# Tuning an antibody Fv against ribosome hibernation promoting factor

Target, from a Gammaproteobacteria bacterium: MQLDITGKHVDINERLRSNIKKKLSRIERHYDQITTVRMILSVDKIQYRAEATVHVNGNELFADTRAPDILSAIDSLVNKLDRQVIKHKEKSTRHRDRAAHR

Starting Fv: VH: QVQLQESGPGLVKPSETLSVTCTVSGGSISSDYFNWGWIRQPPGKGLEWIGSITTFGITNYNPSLKSRVTISVDTSKNQFSLKLSSVTAADTAVYYCARLQFIWDYYNPDDSSLEFLHWGQGTLVTVSS VL: DIQMTQSPSTLSASVGDSVTITCRASQSINSAVAWYQQKPGKAPKLLIYKASNLQSGVPSRFSGSGSGTEFTLTISSLQPDDFATYYCQQGYSFPLTFGQGTKLEIK

Predicted starting complex, target first:
Amino acid sequence: MQLDITGKHVDINERLRSNIKKKLSRIERHYDQITTVRMILSVDKIQYRAEATVHVNGNELFADTRAPDILSAIDSLVNKLDRQVIKHKEKSTRHRDRAAHR
Amino acid sequence: QVQLQESGPGLVKPSETLSVTCTVSGGSISSDYFNWGWIRQPPGKGLEWIGSITTFGITNYNPSLKSRVTISVDTSKNQFSLKLSSVTAADTAVYYCARLQFIWDYYNPDDSSLEFLHWGQGTLVTVSS
Amino acid sequence: DIQMTQSPSTLSASVGDSVTITCRASQSINSAVAWYQQKPGKAPKLLIYKASNLQSGVPSRFSGSGSGTEFTLTISSLQPDDFATYYCQQGYSFPLTFGQGTKLEIK
């Protein structure tokens, strides 16, 4: 899995990069079809936004969140992506199961 | 009760770097609920926000000072610091550190606000030859 | 950048008076205004947050109102301790900005 993190008016330090990698490793452990994750961290007025695009076998999943601090925004983002990845995995499992029964 | 105390050099020569440290007591700087900030006040004049830093080191700087300002945090010493480079006499001011409060409006996030909850006593820094 | 403009710059009043200080924002900031009191040689003290909420430990004779672009701080029944300089501050958007201050003097 390739992880690209961009800051818009937010300086990304190594502590933050390491925290993000750790949280995303949870998603990768239960779904290994992820190729790239592109994450954008930004500040809008006084609140933080975290958004990501996840590429899975030629498909694209997207989520974004807003919060009063960047850690909360990232946590919410990872939880949203985790739910979307699980939903995508379950859809792929149903297609394989239908094909096998034919 | 959280208390903040600035410490700094008192006198800085022109073109050098001004450095002030804020020591936090009665609470942890590692708290995820607050931002930490610097404000200055030239003698007899108004207040100017310099910048702020979050727990994970995310900074926001006043654009008027951004090229010269660095704010950092040292969680092991429970301190955060201001550095202002290339100073002139215009940088003579009382420097305050502060604990910022984020008032989050859950139902209308655009109606949220950021205020200076607790202030240090201030330390005068004079820029002079 | 959001500019905050206070009026008046100086206000003379007597103990027992009620006074109003006005702060105008250069654009709508909803309710994201705070008010501070500063006495000579001292740090500012938070009085009002989010336009109308009284900070803990602040006397109830202080009140705030307004939304959008126009905000007021009202001090009813002035006490000797209330003669100070007052600042508004917008907390809506970075960079955070202050009004220029209003000096409240004894008449």

All structures and binding effects here are computed predictions, not measurements. H: and L: mark the antibody's heavy and light chains, unprefixed residues belong to the target, and numbering runs sequentially along each chain.

The site has two parts. CDR-H2 places H:Phe56 against the helical residues Arg15, Leu16, Asn19 and Leu71. CDR-H3 and CDR-L3 meet the strand-and-loop stretch from Val43 to Gln47, with CDR-H3 also reaching Ala67 and Pro68. The starting Fv is the first parent, and only an improved mutant replaces a parent.

## 1. H:56, L:91, L:93, L:94

Leucine in place of H:Phe56, arginine in place of L:Gly91, lysine in place of L:Ser93 and tryptophan in place of L:Phe94 give a far poorer predicted binder. No reliable pose emerges. Added positive charge near Lys45 may be unfavorable, but no substitution is isolated.

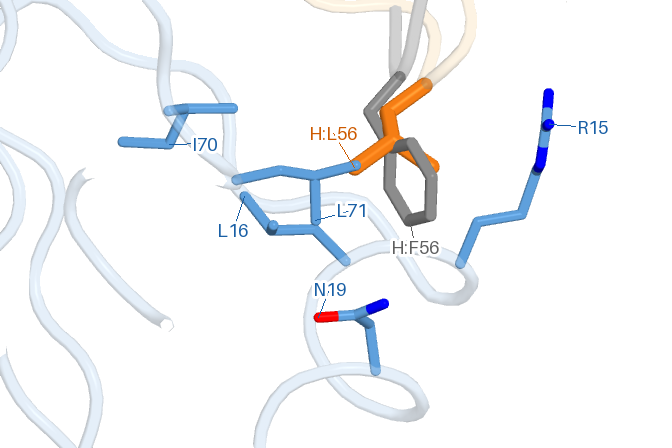
Leucine (new, orange) in place of H:Phe56 (old, gray), with target residues Arg15, Leu16, Asn19, Ile70 and Leu71 in blue. The close-ups each come from a single predicted structure, whose polar contacts are dashed; the text follows the consensus of the predictions, so the two can differ.

## 2. H:104, H:113, L:91, L:94

Serine in place of H:Trp104, threonine in place of H:Ser113, proline in place of L:Gly91 and leucine in place of L:Phe94 are predicted to diminish binding. The rings that covered Pro68 and Val43/Ile46 disappear, but the pose is too uncertain to show what matters.

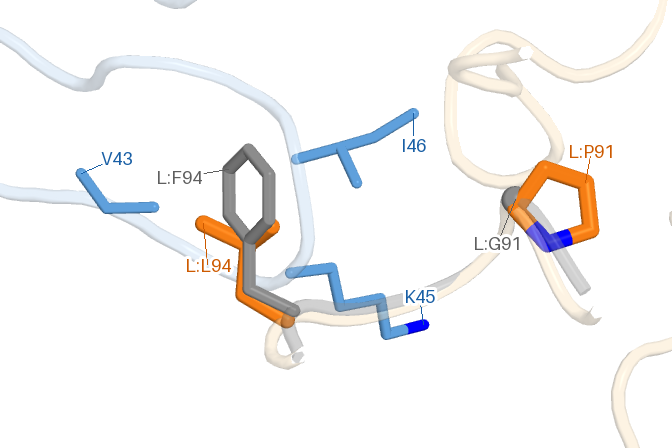
Leucine in place of L:Phe94 and proline in place of L:Gly91, with Val43, Lys45 and Ile46.

## 3. L:92

Phenylalanine in place of L:Tyr92 leaves predicted binding about level. The ring still rests against Lys45 but, lacking a hydroxyl, loses its hydrogen bond there. That bond appears dispensable.

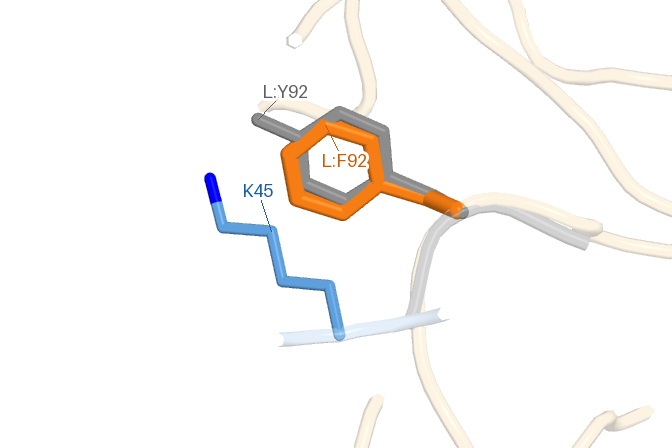
Phenylalanine in place of L:Tyr92, beside Lys45.

## 4. H:56

With isoleucine in place of H:Phe56, predicted binding hardly changes. Contact with Leu16 and Asn19 goes, while packing against Arg15 and Leu71 and the backbone hydrogen bond to Asn13 remain. A hydrophobic side chain apparently need not be aromatic here.

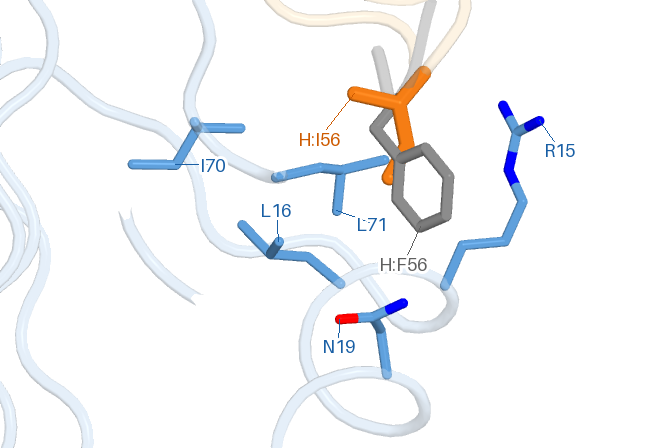
Isoleucine in place of H:Phe56, with Arg15, Leu16, Asn19 and Leu71.

## 5. H:54, H:57, H:104, L:94

Serine in place of H:Thr54, aspartate in place of H:Gly57, serine in place of H:Trp104 and tyrosine in place of L:Phe94 make a better predicted binder, which becomes the parent.

H:Asp57 forms a salt bridge with Arg15, H:Thr55 gains contact with Leu71, and H:Ser54 still only grazes Tyr48. L:Tyr94 preserves the packing against Val43 and Ile46 and the backbone hydrogen bond with Lys45. Meanwhile, H:104 loses its contacts and H:Asp110 its salt bridge to Lys45. The new charge pair may help outweigh those losses, though it is never tested alone.

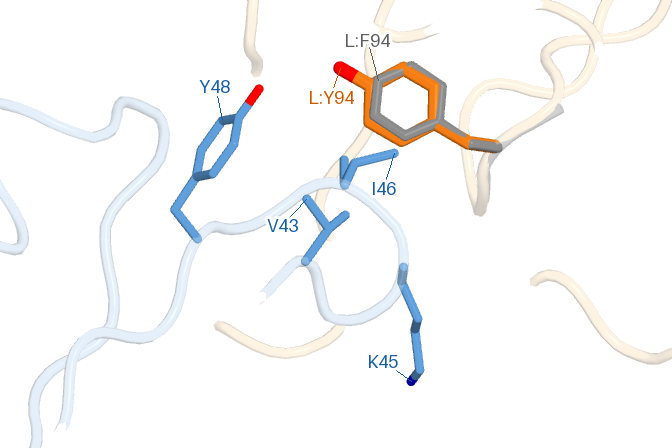
Tyrosine in place of L:Phe94, with Val43, Lys45, Ile46 and Tyr48.

## 6. H:56

Leucine in place of H:Phe56, now by itself, is predicted to boost binding and is carried forward. It trades Arg15 and Leu16 for Ile70 while keeping Asn13, Asn19 and Leu71, and H:Asp57 gains a backbone hydrogen bond to Asn13. The smaller side chain may let this parent's loop settle better. Mutant 1 evidently says little about leucine alone.

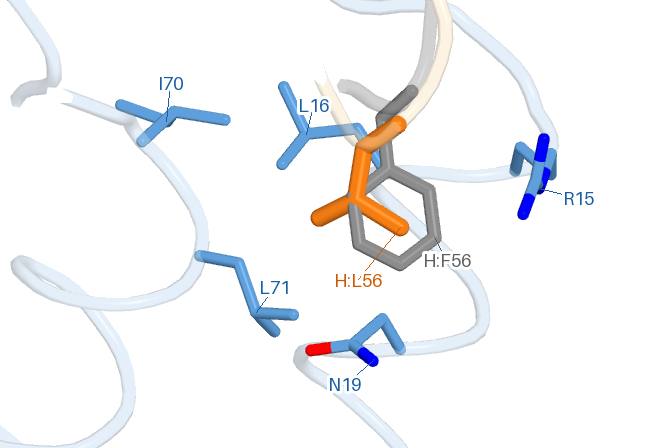
Leucine in place of H:Phe56, with Arg15, Asn19, Ile70 and Leu71.

## 7. H:33, H:55, H:56, L:94

Arginine in place of H:Tyr33, tryptophan in place of H:Thr55, serine in place of H:Leu56 and aspartate in place of L:Tyr94 are predicted to diminish binding sharply. The complex cannot be modelled confidently. Small polar residues at H:56 and L:94 plausibly strip hydrophobic packing from both parts of the site.

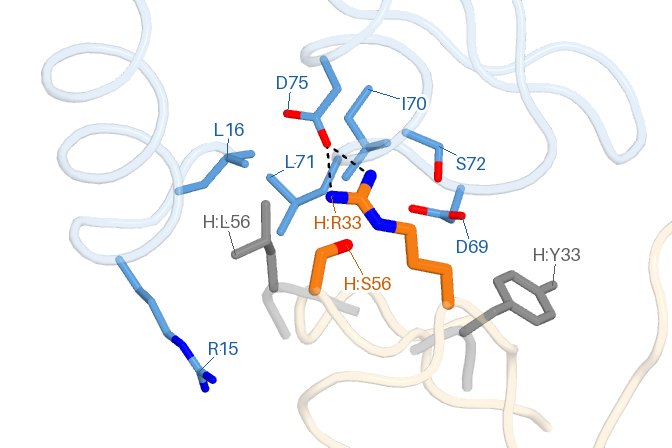
Serine in place of H:Leu56 and arginine in place of H:Tyr33, with Arg15, Asp69, Leu71 and Ser72.

## 8. H:56, H:60, H:102, H:114

Tyrosine in place of H:Leu56, methionine in place of H:Asn60, tyrosine in place of H:Phe102 and isoleucine in place of H:Leu114 yield a poorer predicted binder. The tyrosines add hydrogen bonds to Asn19 and Gln47, and H:Ile114 still meets Ile46. However, H:60 exchanges its Tyr48 hydrogen bond for Val43 packing, and H:Asp57 loses its bond to Asn13. The new bonds may not repay the cost of taking hydroxyls out of water.

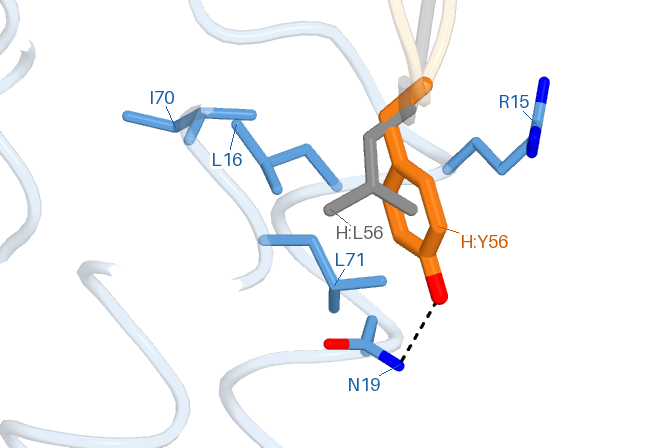
Tyrosine in place of H:Leu56, with Arg15, Leu16, Asn19 and Leu71.

## 9. L:94

Glycine in place of L:Tyr94 is predicted to diminish binding. The Val43/Ile46 packing and the backbone bond with Lys45 vanish, and the Fv adopts a different pose. The ring probably anchors CDR-L3 on these hydrophobic side chains.

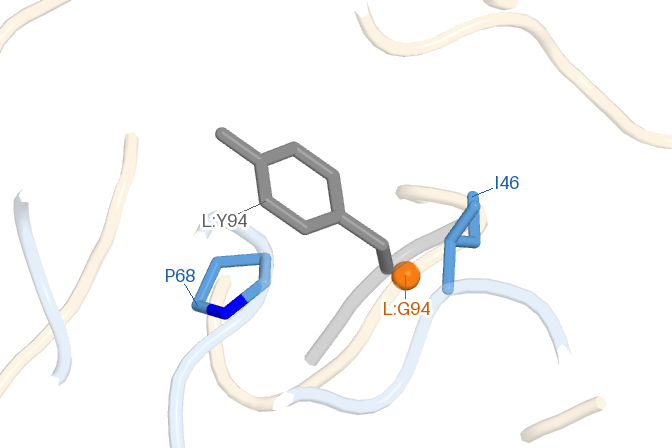
Glycine in place of L:Tyr94, with Ile46 and Pro68 and the parent overlaid on the new pose.

## 10. H:60

Phenylalanine in place of H:Asn60 gives a comparable predicted binder. Packing against Val43 and Tyr48 replaces the hydrogen bond to Tyr48, seemingly an even trade.

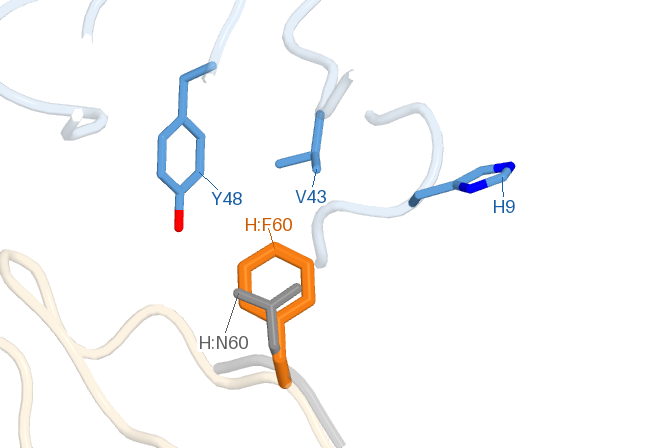
Phenylalanine in place of H:Asn60, with His9, Val43 and Tyr48.

## 11. H:104

With phenylalanine in place of H:Ser104, predicted binding stays much the same. Neither side chain holds a lasting contact with the target in this parent.

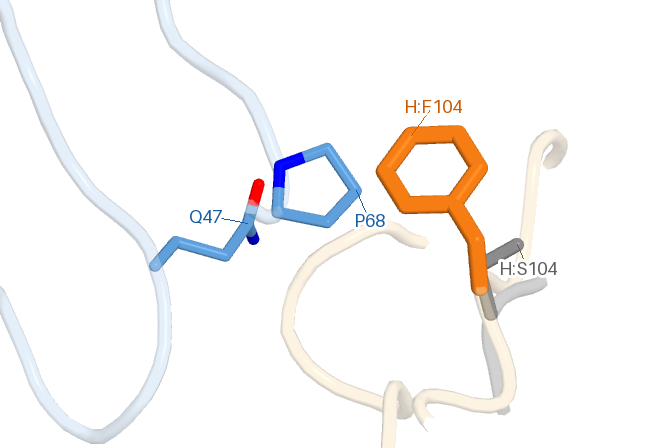
Phenylalanine in place of H:Ser104, with Gln47 and Pro68.

## 12. H:57, H:58, H:109, H:113

Leucine in place of H:Asp57, lysine in place of H:Ile58, leucine in place of H:Pro109 and methionine in place of H:Ser113 produce a much poorer predicted binder. No dependable pose is found. Possible causes are the loss of Arg15's acidic partner and a new charge where isoleucine lay against Tyr48 and Ile70.

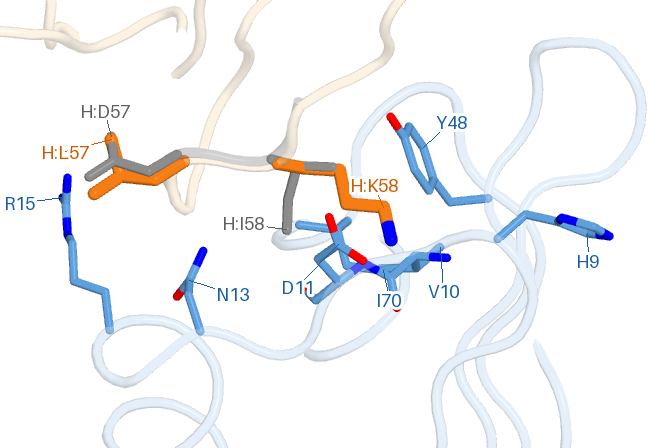
Lysine in place of H:Ile58 and leucine in place of H:Asp57, overlaid on the parent's pose with Asn13, Arg15, Tyr48 and Ile70.

## 13. H:33, H:56, H:102, H:104

Lysine in place of H:Tyr33, phenylalanine in place of H:Leu56, valine in place of H:Phe102 and phenylalanine in place of H:Ser104 are together predicted to boost binding. This mutant becomes the parent.

H:Lys33 keeps the Asp69 contact and adds a hydrogen bond to Ser72, while H:Phe56 regains Arg15 and Leu16. H:Val102 gives up Ile46 and Gln47 but retains Pro68, and H:Phe104 covers Gln47, Arg66, Ala67 and Pro68. H:Pro109 reaches Arg66, and H:Asp110 forms salt bridges with Lys45 and Arg66. The hydrogen bonds from H:Asp57 to Asn13 and L:Tyr92 to Lys45 are lost.

Since H:Phe104 alone is neutral in mutant 11, shrinking H:102 may give its ring room to engage, although no single substitution can be credited.

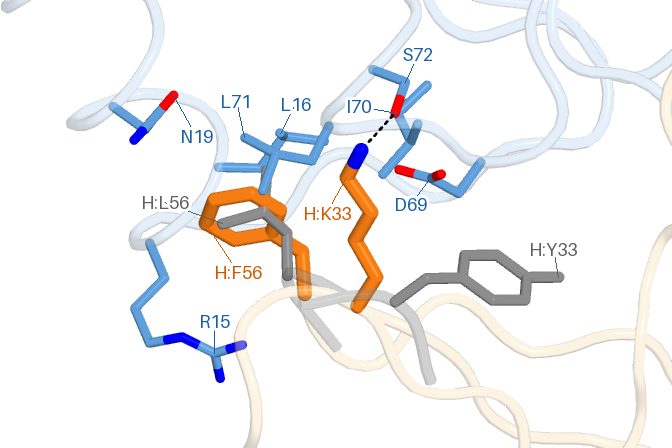
Phenylalanine in place of H:Leu56 and lysine in place of H:Tyr33, with Arg15, Leu16, Asp69 and Ser72.

## 14. H:54, H:104, H:110, L:91

Valine in place of H:Ser54, leucine in place of H:Phe104, glutamate in place of H:Asp110 and lysine in place of L:Gly91 make a far poorer predicted binder. H:Leu104 finds no stable contact, and H:Glu110 pairs with Arg66 but not Lys45. The pose shifts, detaching H:Lys33 from Asp69 and Ser72 and bringing H:Asp32 near the like-charged Asp75. New contacts, including H:Val54 against Leu71, apparently cannot compensate.

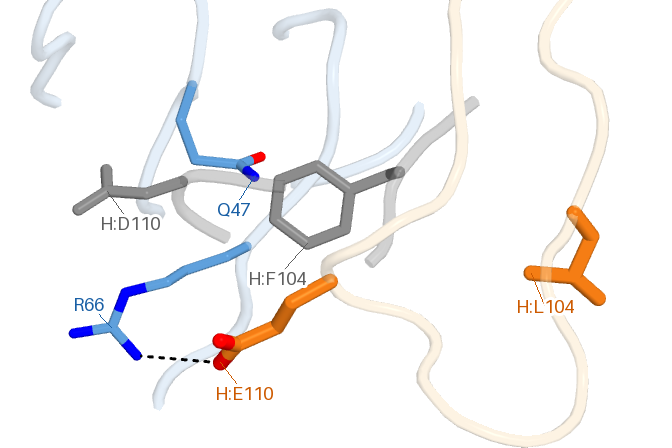
Glutamate in place of H:Asp110 and leucine in place of H:Phe104, with Gln47 and Arg66 and the parent overlaid on the new pose.

## 15. H:56, L:91, L:92, L:94

Serine in place of H:Phe56, alanine in place of L:Gly91, aspartate in place of L:Tyr92 and glutamate in place of L:Tyr94 are predicted to diminish binding greatly. The pose is unresolved. As in mutant 7, losing hydrophobic side chains at H:56 and L:94 is a plausible cause, and acids near Lys45 bring no rescue.

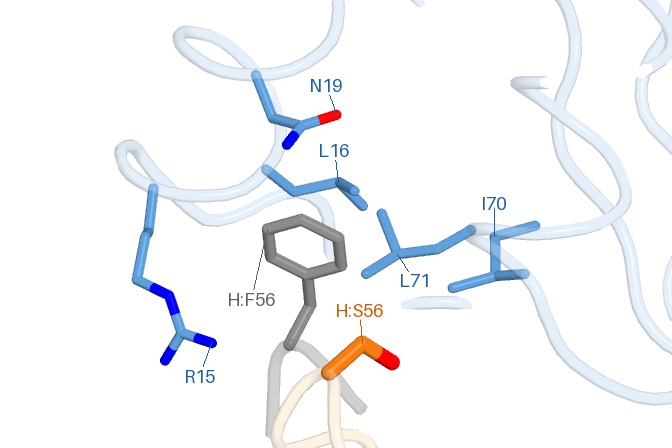
Serine in place of H:Phe56, with Arg15, Leu16, Ile70 and Leu71.

## 16. H:60

Phenylalanine in place of H:Asn60, retried in this parent, leaves predicted binding essentially unchanged. The ring meets Val43 and H:Ile58 reaches Val10. Against that, the Tyr48 hydrogen bond, H:Thr55's packing and L:Tyr94's backbone bond are lost, and H:Asp110 approaches the like-charged Asp44. The contacts do not explain why this balances.

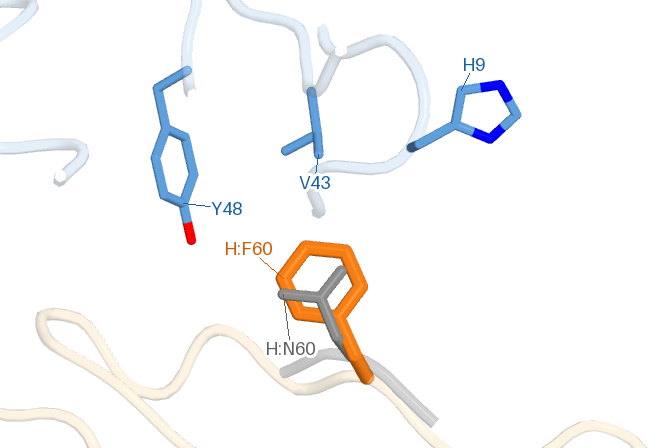
Phenylalanine in place of H:Asn60, near His9, Val43 and Tyr48.

## What the target wants

Mutant 13 is the best design, a far better predicted binder than the starting Fv, with a confidently modelled interface. It differs from the start by H:Lys33, H:Ser54, H:Asp57, H:Val102, H:Phe104 and L:Tyr94.

Final Fv: VH: QVQLQESGPGLVKPSETLSVTCTVSGGSISSDKFNWGWIRQPPGKGLEWIGSISTFDITNYNPSLKSRVTISVDTSKNQFSLKLSSVTAADTAVYYCARLQVIFDYYNPDDSSLEFLHWGQGTLVTVSS VL: DIQMTQSPSTLSASVGDSVTITCRASQSINSAVAWYQQKPGKAPKLLIYKASNLQSGVPSRFSGSGSGTEFTLTISSLQPDDFATYYCQQGYSYPLTFGQGTKLEIK

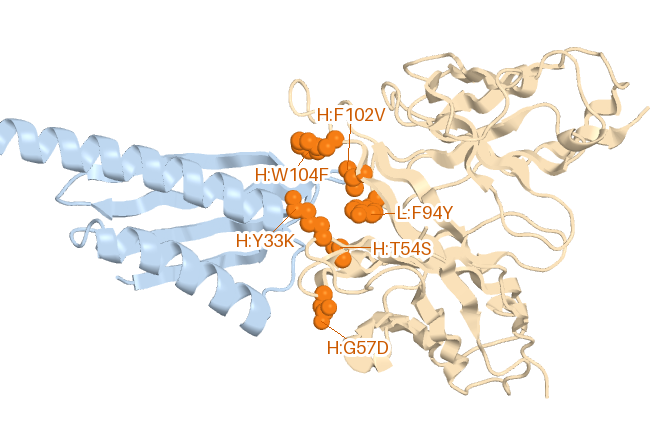
The final complex, with the target pale blue, the Fv pale orange and side chains changed from the start as orange spheres.

The predictions favor hydrophobic anchors on both parts of the site: phenylalanine or leucine at H:56 against the helices (isoleucine is tolerated), and an aromatic ring at L:94 over Val43 and Ile46. Evidence from combined substitutions also favors aspartates at H:57 and H:110 facing Arg15, Lys45 and Arg66, isoleucine at H:58, lysine at H:33, and a small H:102 paired with an aromatic H:104. H:60 and L:92 accept phenylalanine without predicted gain.

They disfavor glycine at L:94 and combinations that put small polar or charged residues at the anchors or H:58. Every mutant replacing L:Gly91 is also a poorer predicted binder, though that position is never changed alone.